Reading a minibinder's interface with SdhE, change by change

Picture the surface of SdhE, the FAD assembly factor from Pseudomonadota, that our 94-residue minibinder covers. It is mostly helical, a mix of greasy side chains, acids, a lysine and a tyrosine. No experiment stands behind what follows: the structures and the binding effects are all computed predictions.

The target sequence: MRELDVLLERYLAGSYQFASSQDKAAFEQILALQDPELARYLLAGHEPTDPAIASVVAQISPRPSVR
The starting binder: SLAEASLRVFDQQGREVPGGRLGLMIIASHLHFAELVAQGRIEEAFRIAASFLTFVRAQMEREGVRDEELWALHDELRRLTDEQLRELARRNNQ

The two are predicted to dock like this:
Amino acid sequence: MRELDVLLERYLAGSYQFASSQDKAAFEQILALQDPELARYLLAGHEPTDPAIASVVAQISPRPSVR
Amino acid sequence: SLAEASLRVFDQQGREVPGGRLGLMIIASHLHFAELVAQGRIEEAFRIAASFLTFVRAQMEREGVRDEELWALHDELRRLTDEQLRELARRNNQ
Repeated sequence: MRELDVLLERYLAGSYQFASSQDKAAFEQILALQDPELARYLLAGHEPTDPAIASVVAQISPRPSVR
Repeated sequence: SLAEASLRVFDQQGREVPGGRLGLMIIASHLHFAELVAQGRIEEAFRIAASFLTFVRAQMEREGVRDEELWALHDELRRLTDEQLRELARRNNQ
């Protein structure tokens, strides 16, 4: 899905360079996800159960999830 | 930064990395590898890259991308990474 790739590309071109090694590894795991699951996280607002993945998902799709 | 250097070289050379998930996976893998090498974490860099290649090959099958296209992209990114590693080593000598 192009919407997903746009979000991933934006993160890679920007925030990725300042990301920790932990966040870089989590981003690689996110890239390996199949589109249905990735869309649930990046487009539908579902929160991944793995905290490391959830942290990076929030950075890729920055919705005000707090308040 | 390594991420910005990779993107700038791509734009300056007029070369296109194929869009989509596969291109992102290759670029991210090379940038992470280069960062680990810059930190002196050589063995970890190779281990992570080798492990991630399995996912890259699986993505190639899903997108119907032939191995020739992957090898061409991979060779280009490896060349950039090697040059950056030589530059870093020469500049720091440490």

In the starting model, helix 2 of the binder supplies most of the contacts. Its Arg21 forms salt bridges with target Asp5 and Asp35 and rests on target Leu8 and Leu31. Leu24 lies against target Asp5, Leu8 and Glu9, Met25 against Leu31, and Ile27 against Leu12. Ala28 sits on target Phe27, while its backbone hydrogen-bonds to target Tyr16. Farther along, binder Leu31 meets Tyr16, His32 hydrogen-bonds to Glu28, and Glu35 lies by Lys24. Helix 1 adds Glu4 and Leu7; helix 3 adds Phe52, Phe55 and Arg62. This is our first parent sequence, and it is replaced only when a trial is predicted to do better.

1. Does L24Q/E35W/R62Q cost us anything in binding to the target? Yes, a great deal is predicted to be lost, so the parent sequence stays. Leu24 had target Leu8 beside it, Glu35 had Lys24, and Arg62, on helix 3, had Gln34. The variant's modelled placement is too uncertain to read new contacts from. Polar glutamine probably suits greasy Leu8 less well than leucine did, but three changes came together and none can be blamed alone.

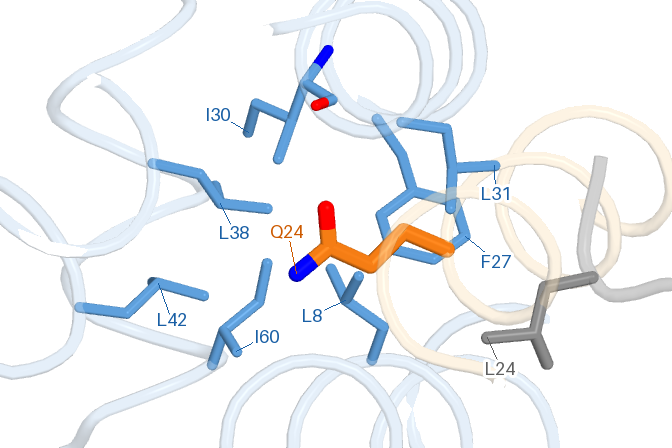
L24Q, with the old side chain in gray, the new one in orange and target residues including Leu8, Leu31 and Leu38 in blue. Dashes in these pictures mark polar contacts in a single prediction; some don't hold up in repeat predictions, and the text doesn't count them.

2. Is binding lost with R21F/I48L? Yes, the prediction falls far below the parent sequence, which we keep. Arg21 held target Asp5 and Asp35 through its charge; Ile48, on helix 3, only grazed target Glu28. Phenylalanine carries no charge to offer those two acids, which is a likely reason for the drop. The new pose can't be trusted in detail.

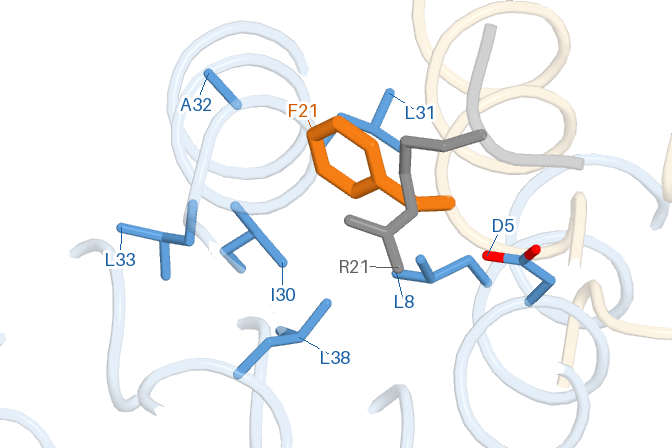
R21F beside target residues including Asp5, Leu8 and Leu31.

3. Is L7I/F52K something I'd regret ordering, binding-wise? Probably; predicted binding is worse, and neither change is kept. On helix 1, residue 7 shifts from target Ala13 to Glu9. On helix 3, Phe52 had rested on target Glu28, while Lys52 finds no lasting partner. Leu24 also swaps Asp5 for Leu31. Losing the aromatic contact at 52 may matter, but the pair doesn't let us separate the two.

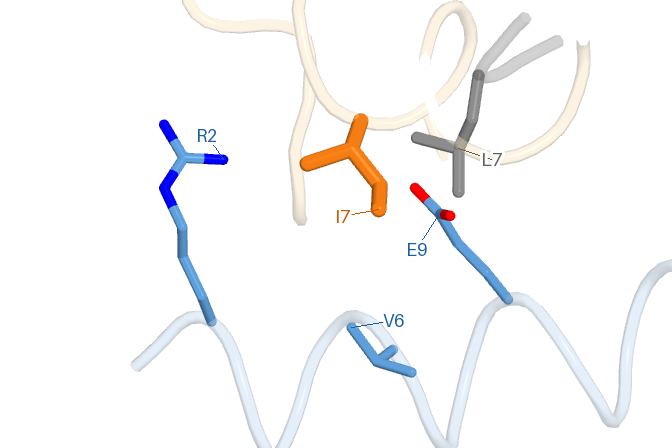
L7I, with the old binder laid onto the new pose, near target Arg2, Val6 and Glu9.

4. Say whether E4Q/I48R hurts or helps the binder's binding to the target. It hurts, by a clear margin in the prediction, so we go back to the parent sequence. Glu4, on helix 1, had lain against target Gln17; Gln4 holds nothing steadily. Arg48 brushes target Ala25 where Ile48 had brushed Glu28. Leu24 again trades Asp5 for Leu31. These small shifts don't tell us which change does the harm.

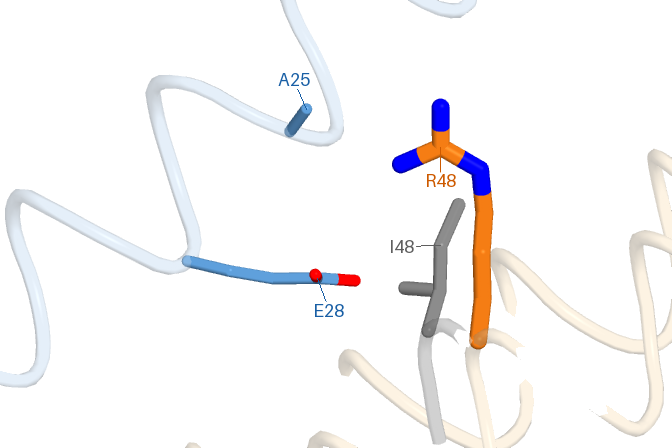
I48R near target Ala25 and Glu28.

5. Does E4F/R21E/R62N cost us anything in binding to the target? Yes, heavily, according to the model; the parent sequence is untouched. Residue 4 had target Gln17, Arg21 had its two acids, and Arg62 had Gln34. Glutamate at 21 would set a negative charge where target Asp5 and Asp35 are already negative, so repulsion is a fair inference. No dependable new contacts emerge, and the three changes remain tangled.

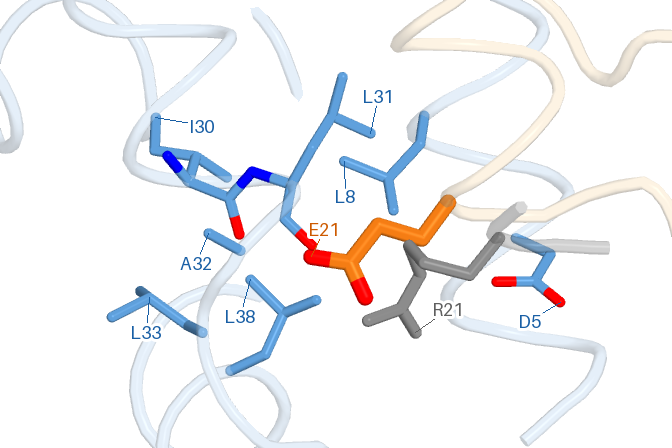
R21E beside target residues including Asp5, Leu8 and Leu31.

6. Is binding lost with E4V/F52M? No, it is predicted to hold at about the same level, though with no gain the parent sequence stays. Val4 gives up target Gln17 and merely skims Glu9. Met52 keeps the contact with target Glu28 that Phe52 had, and Leu24 adds Leu31. It seems the Glu4 contact can be given up in this combination, and that a large greasy side chain serves at 52.

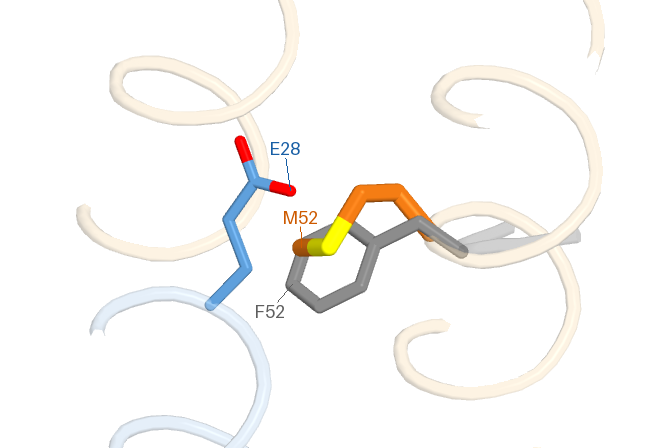
F52M against target Glu28.

7. Is E4Q/R21M something I'd regret ordering, binding-wise? Probably; the expected loss is large, and the parent sequence remains. We have met E4Q before, with a milder loss beside a different partner, so suspicion falls on residue 21. Methionine is long and greasy but has no charge for target Asp5 and Asp35. That is inference, since the modelled pose is not firm enough to show what replaces the salt bridges.

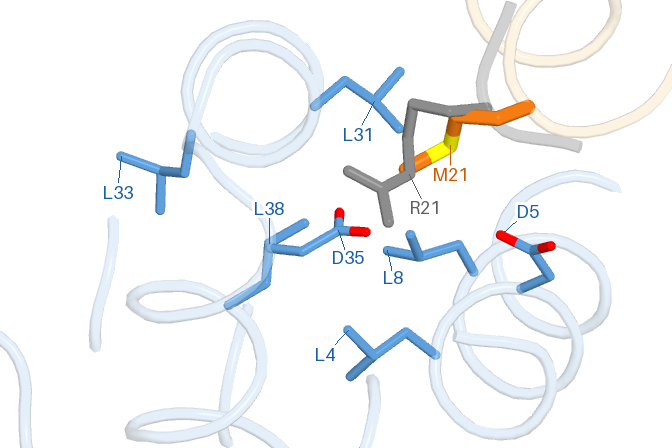
R21M beside target residues including Asp5, Leu8, Leu31 and Asp35.

8. Say whether E4L/R41K hurts or helps the binder's binding to the target. It hurts, plainly though not drastically, in the prediction; both changes are dropped. Leu4 loses target Gln17 without finding a new partner. Arg41, in a loop, had only skimmed target Ser21, and Lys41 doesn't manage even that. Leu24 also loses Asp5. Since E4V/F52M gave up Gln17 at no predicted cost, that loss alone is a poor explanation.

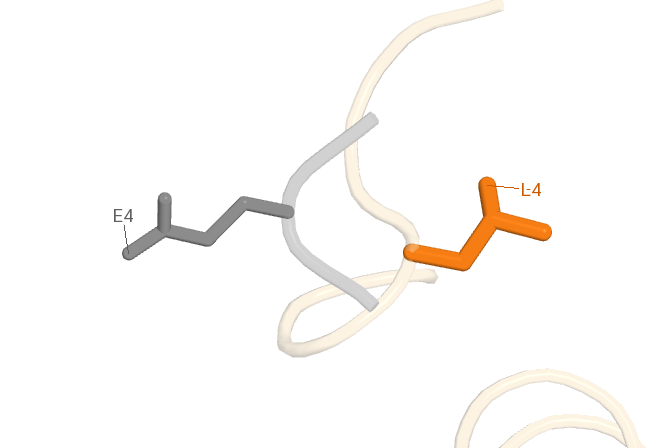
E4L, with the old binder laid onto the new pose; no target residue is close enough to be drawn.

9. Does R21N/S29N/R62L cost us anything in binding to the target? Yes, the model predicts a steep loss, and the parent sequence carries on. Arg21 had its salt bridges, Ser29 a glancing touch on target Glu28, and Arg62 its contact with Gln34. Asparagine at 21 is short and neutral, so it probably can't do arginine's job between two acids. The new placement is unreliable, and the other two changes may contribute.

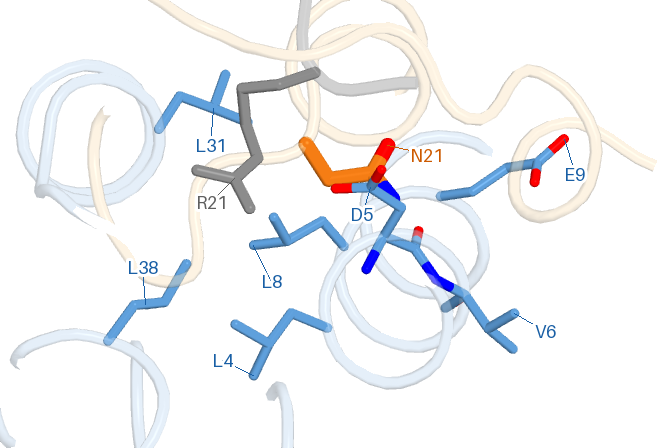
R21N beside target residues including Asp5, Leu8, Glu9 and Leu31.

10. Is binding lost with L24D/F52K? Yes, by a wide margin in the prediction, so neither change is adopted. Leu24 had target Leu8 for greasy company, with Asp5 and Glu9 close by. An aspartate there would probably be repelled by those two acids. F52K appeared earlier with L7I at a smaller cost, which points toward residue 24 without proving it. The pose itself is left unsettled.

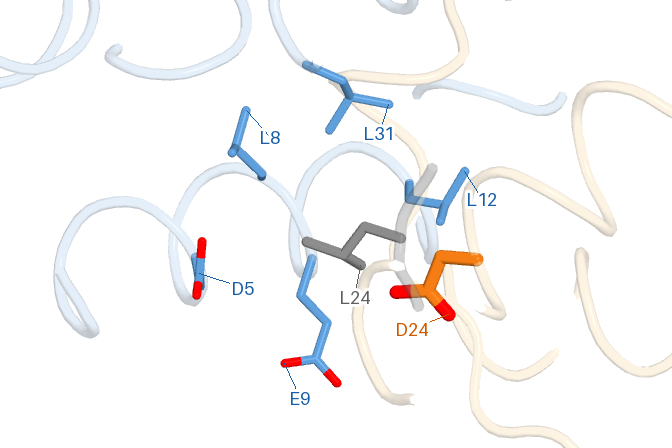
L24D beside target Asp5, Leu8, Glu9, Leu12 and Leu31.

11. Is L24M/F55N something I'd regret ordering, binding-wise? No, predicted binding improves, and the pair becomes part of the parent sequence. Met24 keeps Asp5, Leu8 and Glu9 on the target and reaches Leu12 and Leu31 as well. Asn55, on helix 3, still rests on target Ala32, as Phe55 did. Met25, Ala28 and His32 gain contacts with Ala32, Tyr16 and Ser21, while Phe52 loses Glu28. Methionine's long, greasy side chain is a plausible source of the gain, though F55N came with it.

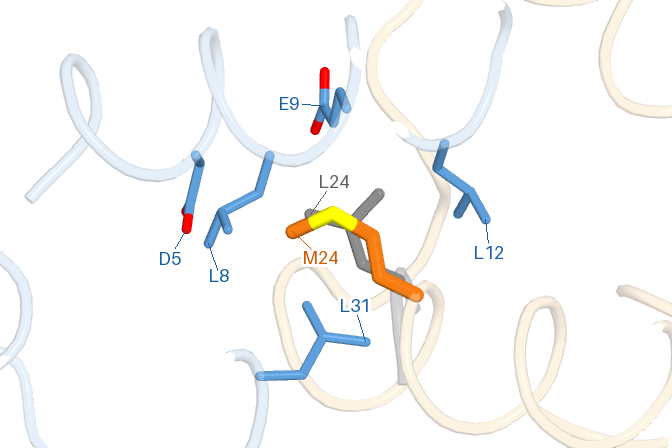
L24M beside target Asp5, Leu8, Glu9, Leu12 and Leu31.

12. Say whether S29A/L31E hurts or helps the binder's binding to the target. It helps, the model predicts, and both changes join the parent sequence. Both positions are on helix 2. Glu31 stays against target Tyr16, as Leu31 did, while Ala29 lightly touches Tyr16 and Glu28. Met25 lets go of Ala32. Nothing in these contacts explains the improvement, so we note it and move on.

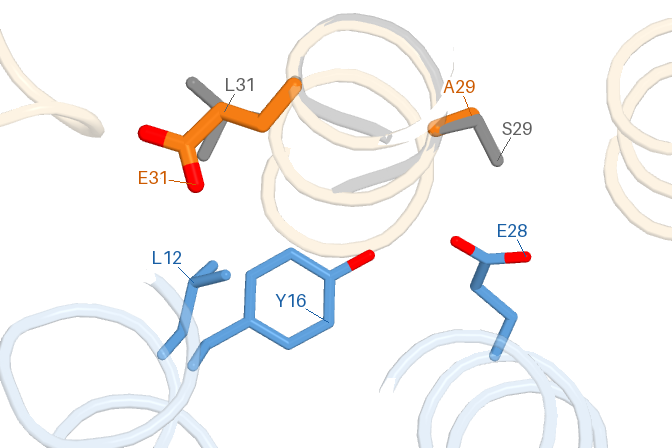
L31E and S29A near target Leu12, Tyr16 and Glu28.

13. Does M24V/A28L/I48N cost us anything in binding to the target? Yes, very much, by prediction; the parent sequence keeps Met24, Ala28 and Ile48. Met24 had been touching five target residues, and Ala28 had Phe27 and Tyr16, the latter also through a backbone hydrogen bond. Valine is shorter than methionine and leucine is bulkier than alanine, so both probably fit less well. With no reliable pose, we can't divide the blame.

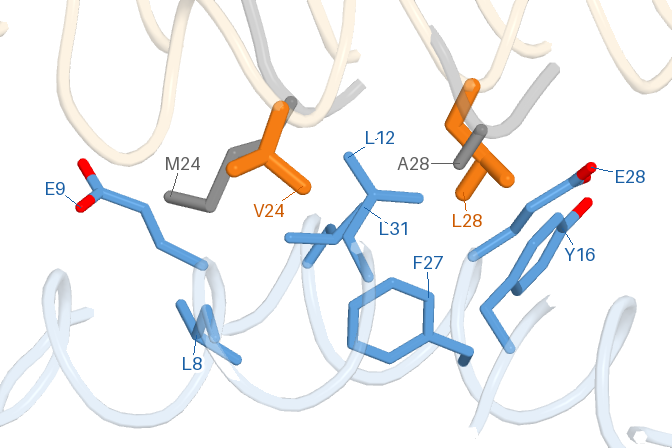
M24V and A28L beside target residues including Leu8, Leu12, Tyr16 and Leu31.

14. Is binding lost with G14A/I27E/E61R? No, it is predicted to gain, and all three changes enter the parent sequence. Residue 14, on helix 1, and residue 61, on helix 3, have no steady target contact before or after. Glu27, on helix 2, still lies against target Leu12 as Ile27 did. Met25 regains Ala32, while Arg21 loses Leu31 but keeps its acids. The contacts don't say which change earns the gain.

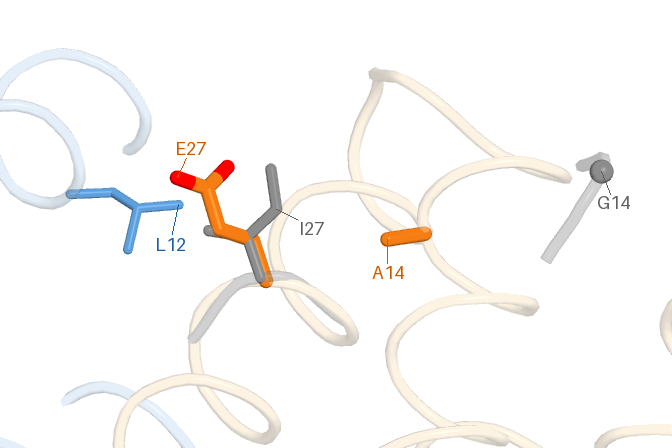
I27E and G14A, with target Leu12.

15. Is R21E/A29F/L36F something I'd regret ordering, binding-wise? Probably; a severe loss is predicted, and the parent sequence is retained. Arg21 still had target Asp5 and Asp35, whereas Ala29 and Leu36 made only passing contact, Leu36 with Ser21. Turning the charge at 21 from positive to negative likely sets it against both acids. The two bulky phenylalanines could also do harm, and the uncertain pose can't tell us.

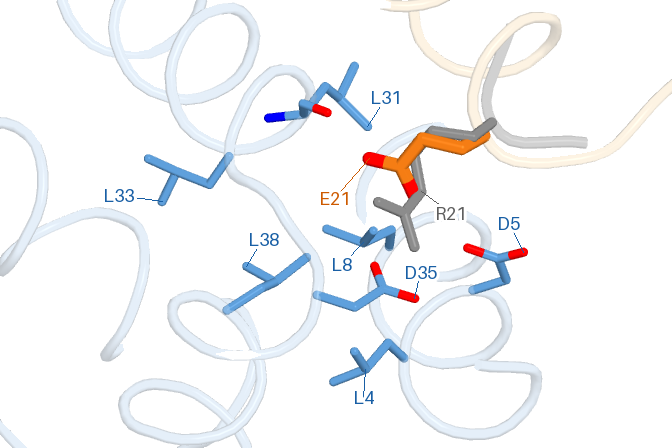
R21E beside target residues including Asp5, Leu8, Leu31 and Asp35.

16. Say whether E31L/H32R hurts or helps the binder's binding to the target. It hurts badly, according to the prediction, so Glu31 and His32 stay. Leu31 keeps target Tyr16 but loses Gln17. His32 had hydrogen bonds to Ser21 and Glu28 and also touched Lys24 and Ala25. Arg32 forms a salt bridge with Glu28, yet now lies on Lys24, another positive charge, which may offset the benefit. Either change could be responsible.

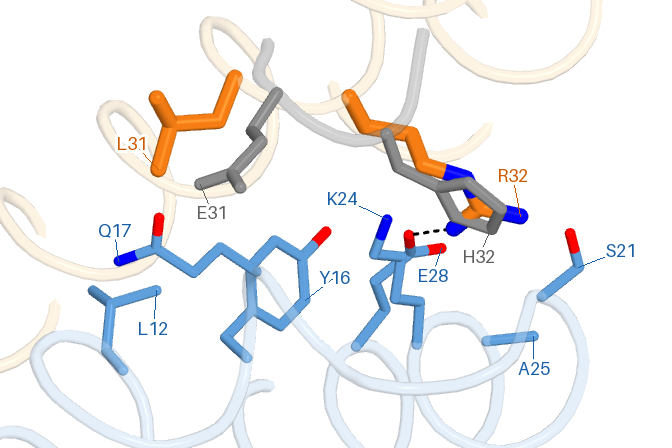
H32R and E31L near target residues including Tyr16, Gln17, Ser21, Lys24 and Glu28.

17. Does A28E/I48V/N55D cost us anything in binding to the target? Yes, a large loss is predicted, and none of the three is carried forward. Ala28 sits on target Tyr16 and hydrogen-bonds to it through its backbone. Glutamate is much larger and charged, so it probably crowds a spot that suits a small residue. Asn55 had rested on target Ala32, and Ile48 had only light touches. The variant's pose is too doubtful to sort them out.

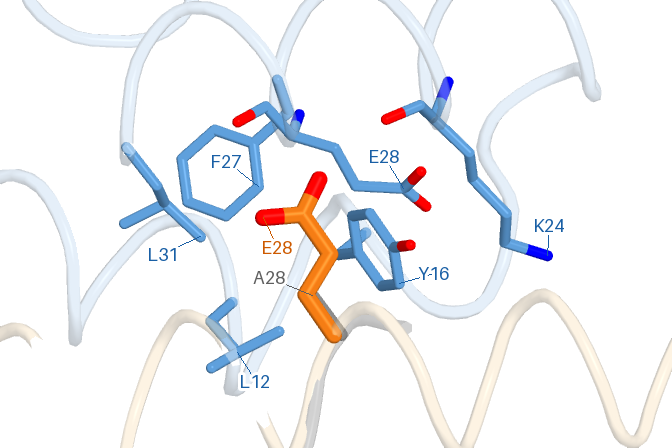
A28E beside target residues including Leu12, Tyr16, Phe27 and Glu28.

18. Is binding lost with A28I/E35R? Yes, and the predicted drop is large, so the parent sequence stands. Here is a lesson in counting contacts: Ile28 touches Leu12, Tyr16, Phe27, Glu28 and Leu31 on the target, more than Ala28 did, but the backbone hydrogen bond to Tyr16 is gone. Glu35 had a salt bridge with target Lys24; Arg35 brings a like charge there, a probable penalty. Glu27 also loses Leu12, and His32 loses Ser21.

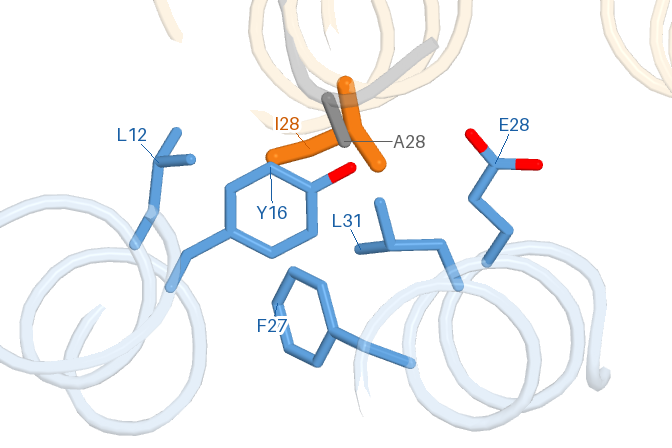
A28I beside target Leu12, Tyr16, Phe27, Glu28 and Leu31.

19. Is A29N/E31M something I'd regret ordering, binding-wise? Probably; predicted binding gets worse, though not by a landslide, and the parent sequence keeps Ala29 and Glu31. Asn29 gains a hydrogen bond to target Glu28, and Met31 still covers Tyr16 and Gln17. On contacts alone we might have expected no loss, so they don't explain the result.

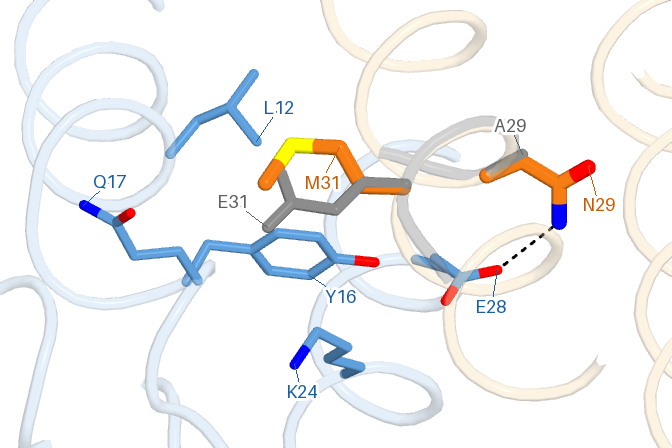
E31M and A29N near target residues including Leu12, Tyr16, Gln17 and Glu28.

The best design overall is therefore the parent sequence that came out of the G14A/I27E/E61R trial. It also carries L24M/F55N and S29A/L31E, and is predicted to bind far better than the starting binder.

The best design: SLAEASLRVFDQQAREVPGGRLGMMIEAAHEHFAELVAQGRIEEAFRIAASFLTNVRAQMRREGVRDEELWALHDELRRLTDEQLRELARRNNQ

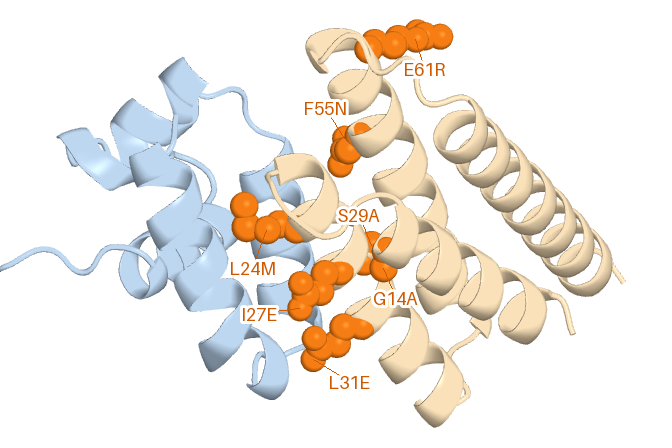
The whole final complex, target in pale blue and binder in pale orange, with side chains that differ from the start as orange spheres.

So what does this target want from a binder? The predictions favor a positive arginine at 21, facing target Asp5 and Asp35. Every replacement tried there, whether greasy, neutral or negative, came with a large loss, though always alongside other changes. At 24 they favor a long, greasy methionine over target Leu8, Leu12 and Leu31; glutamine, aspartate and valine all appeared in losing combinations.

At 28 they favor a small alanine beside target Tyr16, since leucine, isoleucine and glutamate each came with a heavy loss. Near target Lys24, they favor keeping the acid at 35 and the histidine at 32, and avoiding added positive charge. Glutamate at 31, against Tyr16 and Gln17, arrived with a gain, and both trials that replaced it with a greasy residue fared worse. Glutamate at 27 also came with a gain, but its own share is unknown.

The edges are less clear. Residue 4 seems more forgiving, asparagine at 55 is acceptable in the best design, and every change to Arg62 came in a trial with a large loss that other changes may explain. Above all, the predictions favor matching charge and size to each spot over simply collecting more contacts.